The target is a type II toxin-antitoxin system YoeB family toxin from Loigolactobacillus.

Target sequence: MGNFKVLEHHSITKQRTKLAQAQLLNIYEHILDQLADNPFTQNYQMELLEPRNKRPKTYSMRINNQHRVVYTVDKATKTVRVWSAWTHYEKTVKQLKQ

Starting minibinder: QGLSDDEIEEQMTNIMLNFAKEMKKQKGIPLDEAEEQLENRLEAFGEKQGLVSEEDEIFFESILYYNIHQFKKIFKIIQSQ

This is the structural model for those sequences.
């Protein structure tokens, strides 16, 4: 058991199905294990998202070139909340190259 | 009932993508100005969704921050052309 409780937003249920179909569910679950152990590590190309000043900070970790895990951390309760894992990045990049 | 969470996330991606296409045609705009314009569009979209719970607001804001972050990466590519 790691130091943080990891809670998935209900939208993740359908996204888990998409991740499994793309053979990405294993890496997603490894990212969740990392979040439970230490959500602030630089592993998985972790990035701090903006704005930094007004809300619980939002972060992302990389599943692959196409998808990210978007999460927030509440240090007071040691809770990580995962908001998205199927971020449509491939669709966006493909459309911009046209 | 309004848009589902999946539809909200997809629509926010589409808003960002369409805005990036506009910026591709309007070279010379500073990044901070472009970010502010995109943020305003995404926030206006969120206000129309009738978000009522703290969880819905944090969900929306997390996806908004992700889209702004991705836009910044795309804008740097467009600006380097």
């Amino acid at each position: 058991m790691g130091n943080f409780k990891v809670l998935e937003h209900h939208s993740i249920t359908k996204q888990r199905t998409k991740l499994a179909q793309a053979q990405l569910l294993n890496i997603y679950e490894h990212i969740l294990d990392q979040l439970a152990d230490n959500p602030f590590t630089q592993n998985y190309q972790m990035e701090l998202l903006e704005p930094r000043n007004k809300r619980p900070k939002t972060y992302s970790m990389r599943i692959n070139n196409q998808h990210r895990v978007v999460y927030t951390v509440d240090k007071a309760t040691k809770t990580v909340r995962v908001w998205s894992a199927w971020t449509h990045y491939e669709k966006t990049v493909k459309q911009l190259k046209q | 009932q309004g848009l589902s969470d999946d539809e909200i996330e997809e629509q926010m991606t589409n808003i960002m993508l369409n805005f990036a296409k506009e910026m591709k045609k309007q070279k010379g705009i500073p990044l901070d100005e472009a970010e502010e314009q995109l943020e305003n569009r995404l926030e206006a979209f969120g206000e129309k969704q009738g978000l009522v719970s703290e969880e819905d607001e944090i969900f929306f804001e997390s996806i908004l921050y992700y889209n702004i972050h991705q836009f910044k990466k795309i804008f740097k590519i467009i600006q380097s052309q």

Every structure described here, and every gain, loss or lack of effect, is computed rather than measured.

## Design 1

What does Asp5→Leu/Lys73→Trp do to the starting binder?

Predicted binding is weaker. Leu5 rests against the target's His10 and Ser11 but cannot keep aspartate's hydrogen bond to His10. Trp73 only grazes target Glu47, with which lysine forms a salt bridge. Either lost polar contact could be responsible.

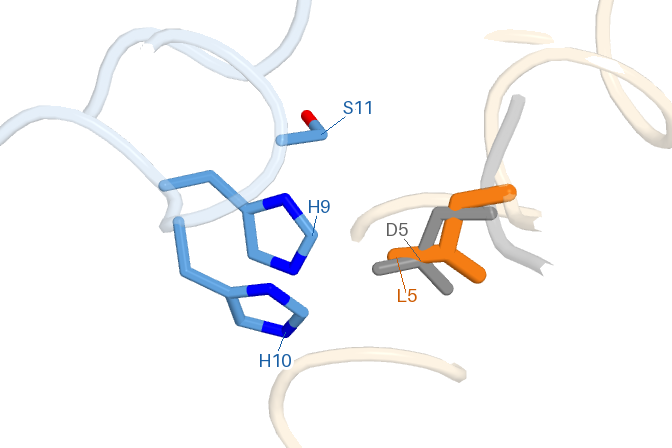
Asp5→Leu, with the old side chain gray, the new one orange, and target His9, His10 and Ser11 blue. Only one of the repeated predictions is pictured each time, with dashes for its possible hydrogen bonds; the text goes by what most predictions agree on, which may be fewer bonds.

## Design 2

How does Glu9→Lys/Ile63→Val fare?

It brings a large predicted loss, with no reliable bound arrangement. In the incumbent, the best design so far, Glu9 hydrogen-bonds to target Ser84, which Ile63 hardly reaches. The charge reversal is the likelier cause, though it is not tested alone.

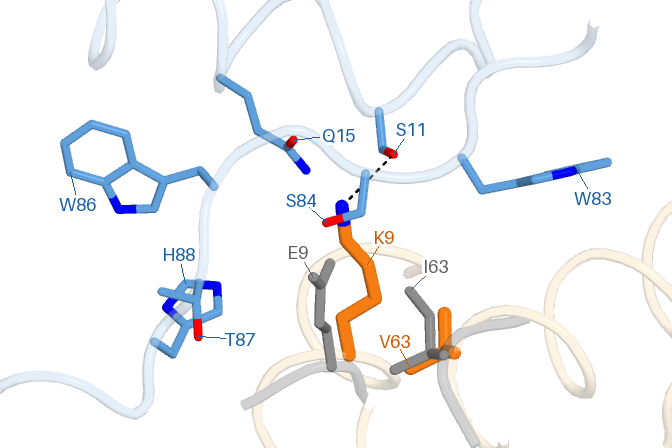
Glu9→Lys/Ile63→Val near target Gln15, Trp83 and Ser84.

## Design 3

What if two acids in the first helix become amides, through Asp6→Asn/Glu9→Gln?

The pair is predicted to boost binding, and this becomes the incumbent. Whereas Asp6 only brushes the target, Asn6 hydrogen-bonds to its Gln15 and the backbone of its Ser11. Gln9 keeps the bond to target Ser84 and adds one to Gln15. Amides donate hydrogen bonds as well as accepting them, which may suit this polar patch.

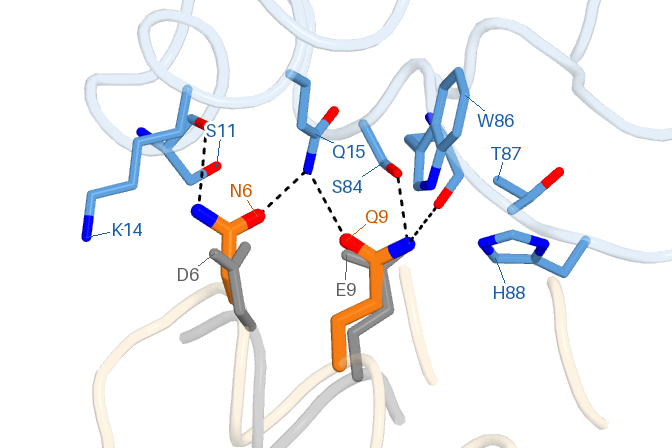
Asp6→Asn/Glu9→Gln beside target Ser11, Gln15 and Ser84.

## Design 4

Is Asp5→Thr/Glu55→Gln expected to help or hurt?

It is expected to hurt badly, and the binder cannot be placed with confidence. The incumbent's Asp5 hydrogen-bonds to target His9 and His10, while its Glu55 lies against target Trp83. Both changes remove a negative charge, and their effects cannot be separated here.

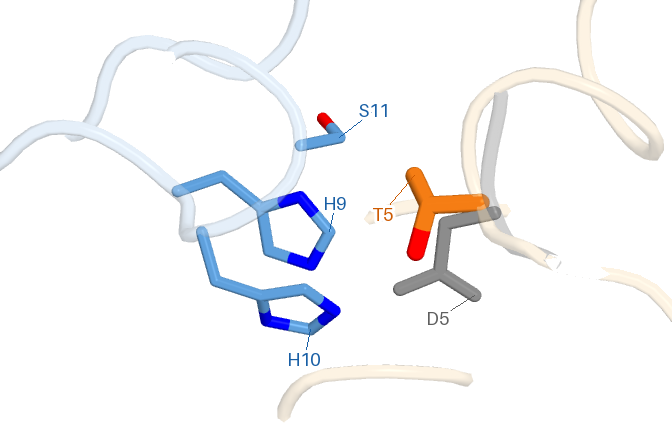
Asp5→Thr, overlaid on the earlier design's pose, with target His9, His10 and Ser11.

## Design 5

What comes of the hydrophobic pair Lys21→Phe/His69→Leu?

Predicted binding is far weaker, with no dependable complex. The incumbent's Lys21 touches target Leu96, and its His69 sits against target Glu47 and Leu49, hydrogen-bonding to the glutamate. Leucine cannot supply that bond, which may be part of the cost.

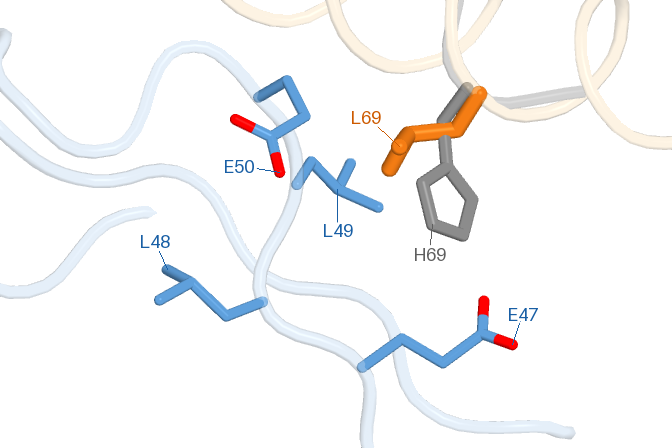
His69→Leu, placed on the earlier design's pose, near target Glu47, Leu49 and Glu50.

## Design 6

How does the third helix take the shorter side chains of Glu55→Asp/Phe59→Thr?

The result is a large predicted loss, and the binder's position becomes uncertain. Both original residues lean on target Trp83, and Phe59 also meets target His9. Shortening them plausibly strips cover from these rings.

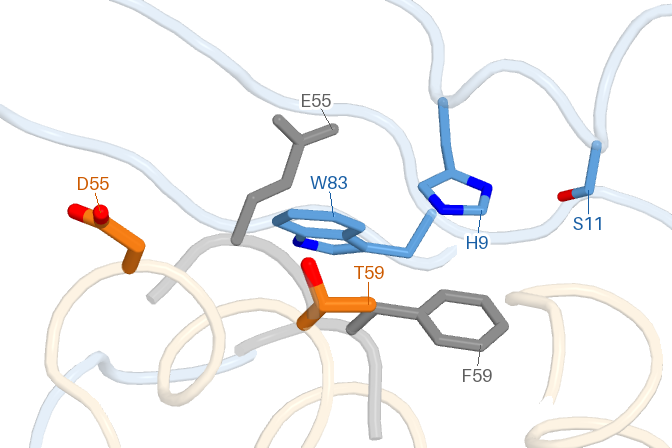
Glu55→Asp/Phe59→Thr with target His9, Ser11 and Trp83.

## Design 7

And what about larger side chains, as in Glu55→Trp/Gln70→Trp?

They are predicted to diminish binding sharply. Trp55 retains contact with target Trp83 and adds Arg81, while Trp70 retains target Tyr89 and adds Arg68. Elsewhere, binder Leu17 reaches target Leu96, and binder Tyr65 leaves target Glu50. These contacts do not explain so large a setback.

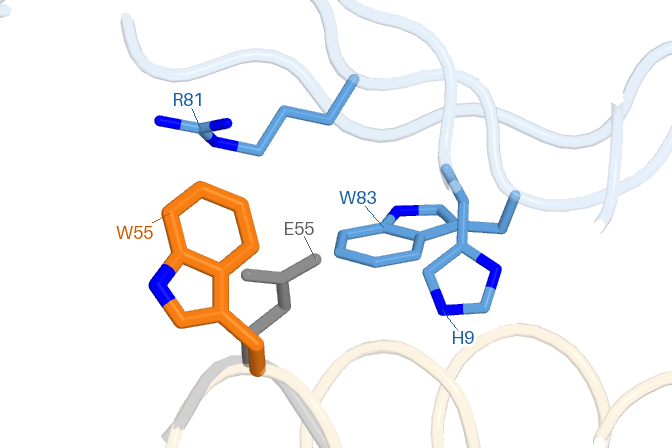
Glu55→Trp beside target His9, Arg81 and Trp83.

## Design 8

Does Gln81→Glu, at the binder's C-terminus, matter?

Predicted binding is about the same, so the incumbent stays. Neither residue holds a steady contact with the target, which probably explains why the added charge is tolerated.

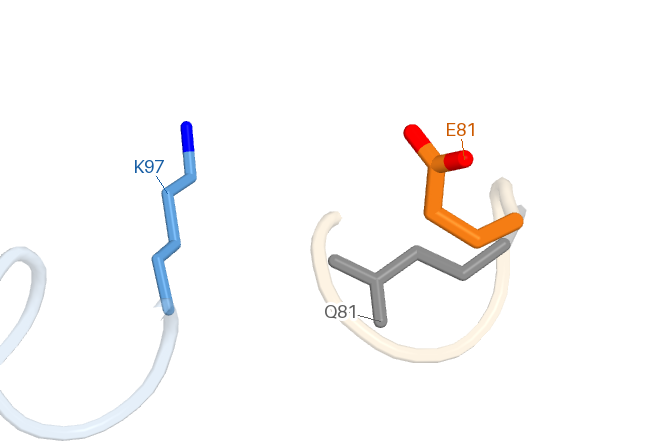
Gln81→Glu with target Lys97.

## Design 9

What is the effect of Asp5→Asn alone?

It causes a large predicted loss. Asn5 still touches and hydrogen-bonds to target His9, but the bond to His10 disappears. Since the two side chains are similar in shape, that bond or the negative charge appears important in this incumbent.

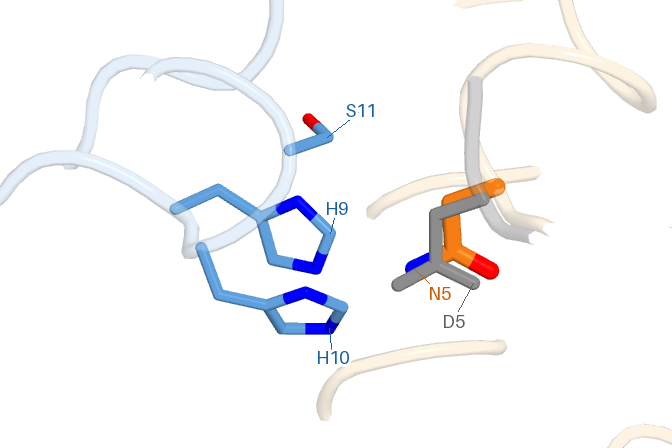
Asp5→Asn next to target His9, His10 and Ser11.

## Design 10

Where does Lys24→Leu/Ser62→Trp lead?

Predicted binding is much weaker, and no trustworthy pose emerges. The incumbent's Lys24 hydrogen-bonds to the target backbone at Leu96 and Gln98, which a leucine side chain cannot do. Its Ser62 sits against target Trp83, where tryptophan may not fit.

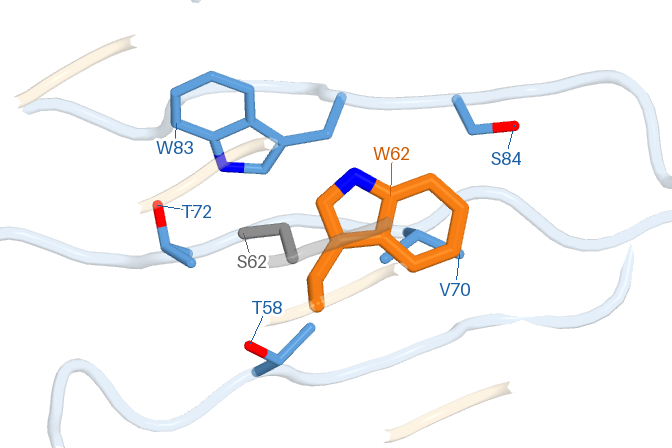
Ser62→Trp among target Thr58, Val70, Thr72 and Trp83.

## Design 11

What happens when two isoleucines turn polar, in Ile58→Lys/Ile77→Thr?

The changes are expected to hurt considerably. Ile58 contacts target Pro56 and Trp83, whereas Lys58 keeps only Trp83. Binder position 77 has no steady contact either way. Although contacts appear elsewhere, binder Asn6 loses its bond to the target's Ser11 backbone. Poorer hydrophobic packing at 58 may contribute.

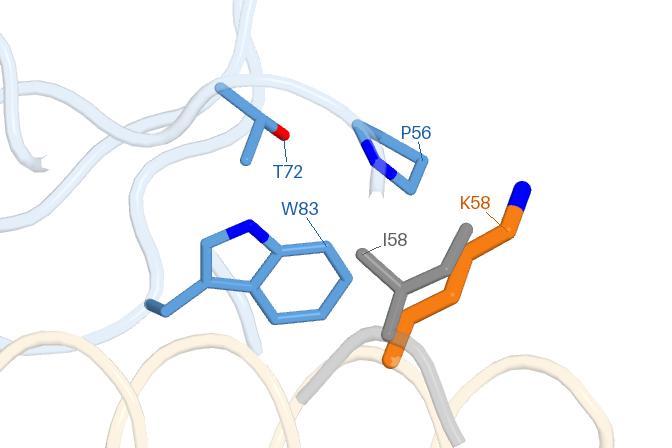
Ile58→Lys near target Pro56, Thr72 and Trp83.

## Design 12

How does Ser62→Lys do by itself?

It is predicted to diminish binding greatly, leaving no convincing bound structure. Serine lies against target Trp83, and this result, alongside the earlier tryptophan design, suggests there is little room for a long or bulky replacement.

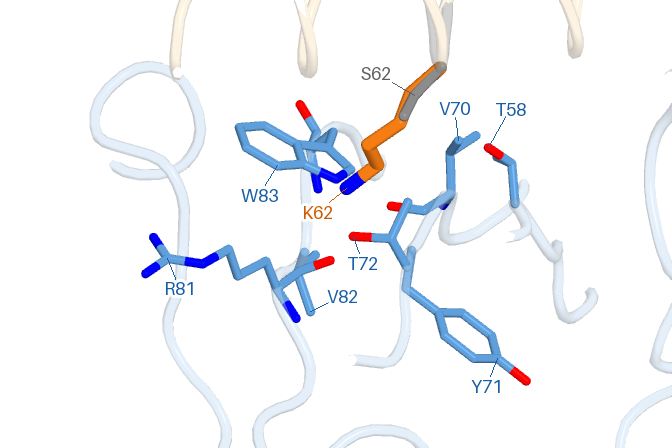
Ser62→Lys, superimposed on the earlier design's pose, with target Thr58, Val70 and Trp83.

## Design 13

What follows from trimming a first-helix side chain with Leu17→Val?

There is a predicted gain, and the change is carried forward. Valine keeps leucine's contact with target Thr92. Binder Glu10 now meets target His88, while binder Thr13 touches target Tyr89 and binder Gln70 hydrogen-bonds to it. Binder Ile74 loses target Leu96. The shorter, beta-branched residue may let the helix settle against the target's His88–Tyr89 loop.

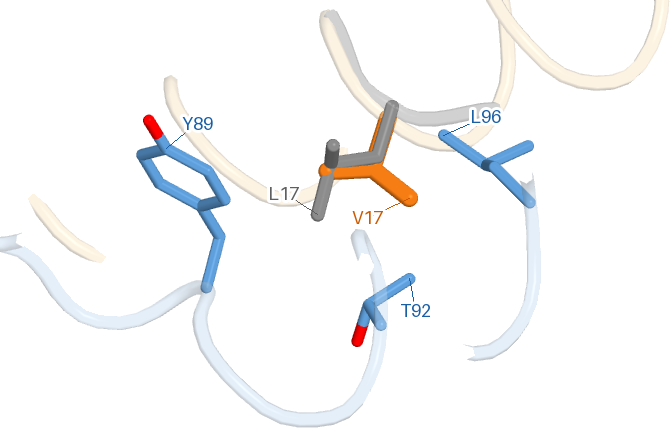
Leu17→Val beside target Tyr89, Thr92 and Leu96.

## Design 14

How does Thr13→Gly/Tyr65→Leu compare with the new incumbent?

Predicted binding is stronger, and both changes are kept. Like tyrosine, Leu65 contacts target Pro51 and Lys54, but it exchanges Glu50 for Leu49 and Arg52. Gly13 largely gives up threonine's contact with target Tyr89.

Hydrogen bonds shift too: binder Ser62 gains one to target Thr58, binder Asn67 replaces Gln70 as the partner of target Tyr89, and binder Gln9 loses those to target Ser11 and the Trp83 backbone. Leucine may fit its loop better, or glycine may make room, but neither is tested alone.

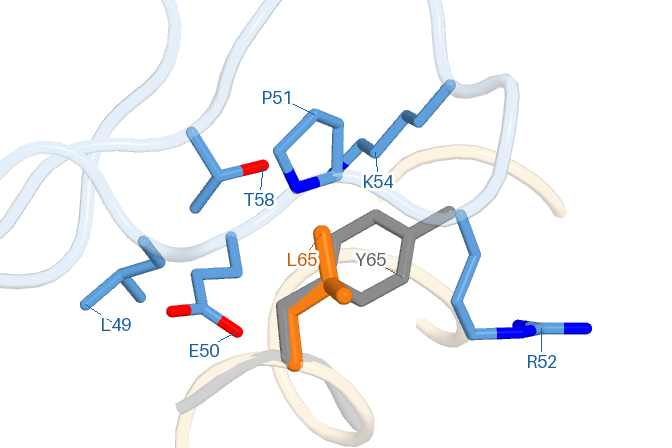
Tyr65→Leu against target Leu49, Pro51, Arg52 and Lys54.

## Design 15

What does Asp5→Ala/Val17→Ile bring?

Predicted binding is essentially unchanged, and the incumbent remains. Ile17, also beta-branched, touches target Tyr89 and Thr92 as valine does. Ala5 forfeits the hydrogen bonds to target His9 and His10, so the result is surprising after Asp5→Asn. Isoleucine may compensate, or this incumbent may depend less on Asp5.

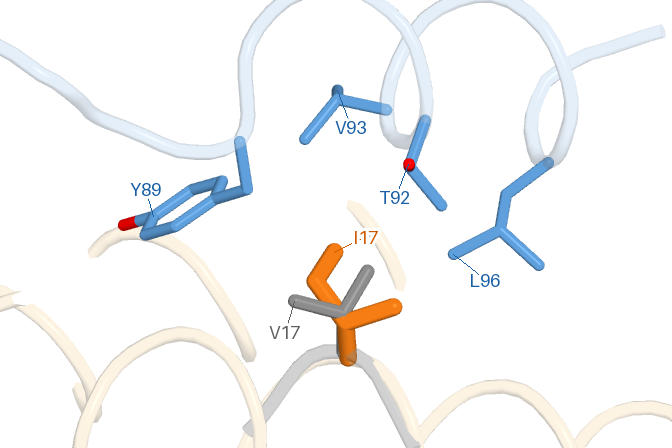
Val17→Ile near target Tyr89, Thr92, Val93 and Leu96.

## Design 16

Does Ala20→Leu/Ile63→Met shift the balance?

The predicted effect is neutral, and neither change is kept. Leu20 and Met63 turn glancing contacts into packing against target Leu96 and Ser84, respectively. Binder Gln9 regains its lost hydrogen bonds, and binder Glu57 forms a salt bridge with target Arg55. Why these additions yield no benefit is unclear.

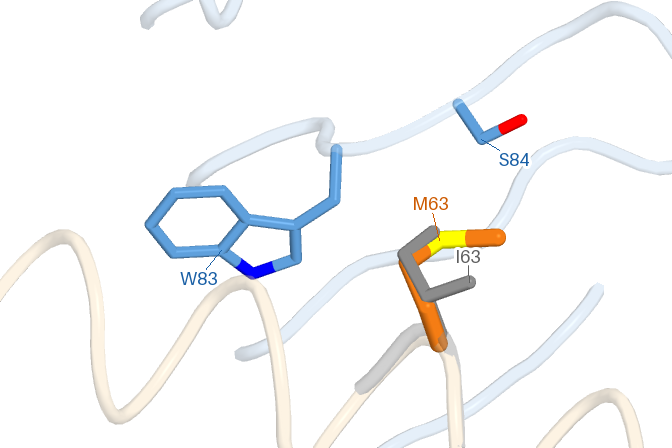
Ile63→Met beside target Trp83 and Ser84.

## What the predictions favor

Which design is best overall?

It is design 14, which carries Asp6→Asn/Glu9→Gln/Thr13→Gly/Leu17→Val/Tyr65→Leu. Its predicted binding is far stronger than the starting binder's, and its interface is modelled with confidence.

Its sequence: QGLSDNEIQEQMGNIMVNFAKEMKKQKGIPLDEAEEQLENRLEAFGEKQGLVSEEDEIFFESILLYNIHQFKKIFKIIQSQ

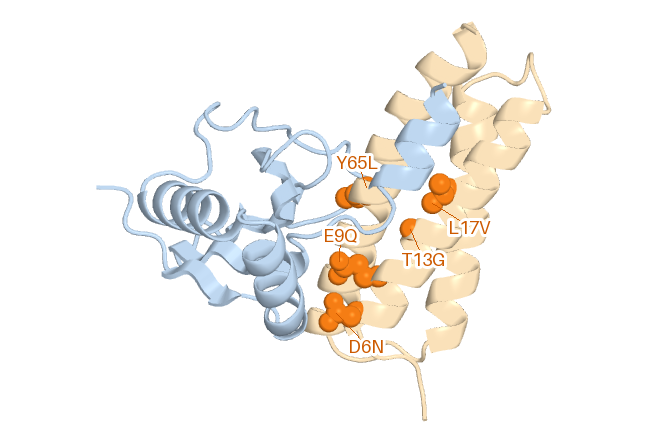
The whole final complex, with the target pale blue, the binder pale orange and side chains that differ from the start as orange spheres.

What does this target want from a binder?

Along the binder's first helix, the predictions favor amides at 6 and 9, taken together, to hydrogen-bond with target Ser11, Gln15 and Ser84. They also favor a compact hydrophobic residue at 17, against target Tyr89 and Thr92. Aspartate is the safest choice at 5, facing target His9 and His10, although alanine is tolerated alongside Ile17.

Along the third helix, they favor keeping Glu55, Ile58, Phe59 and a small Ser62 around target Trp83. Leu65, introduced together with Gly13, suits the target loop from Leu49 to Lys54. Binder Tyr66, never varied, lies against target Leu49, Arg68 and Val70, while binder His69 and Lys73 provide polar partners for target Glu47.

The clearest things to avoid are asparagine at binder position 5 and lysine at 62. Paired changes also argue against lysine at 9 or 58, shrinking the residues around target Trp83, and trading polar partners for hydrophobic bulk. Extra contacts alone do not ensure a predicted gain.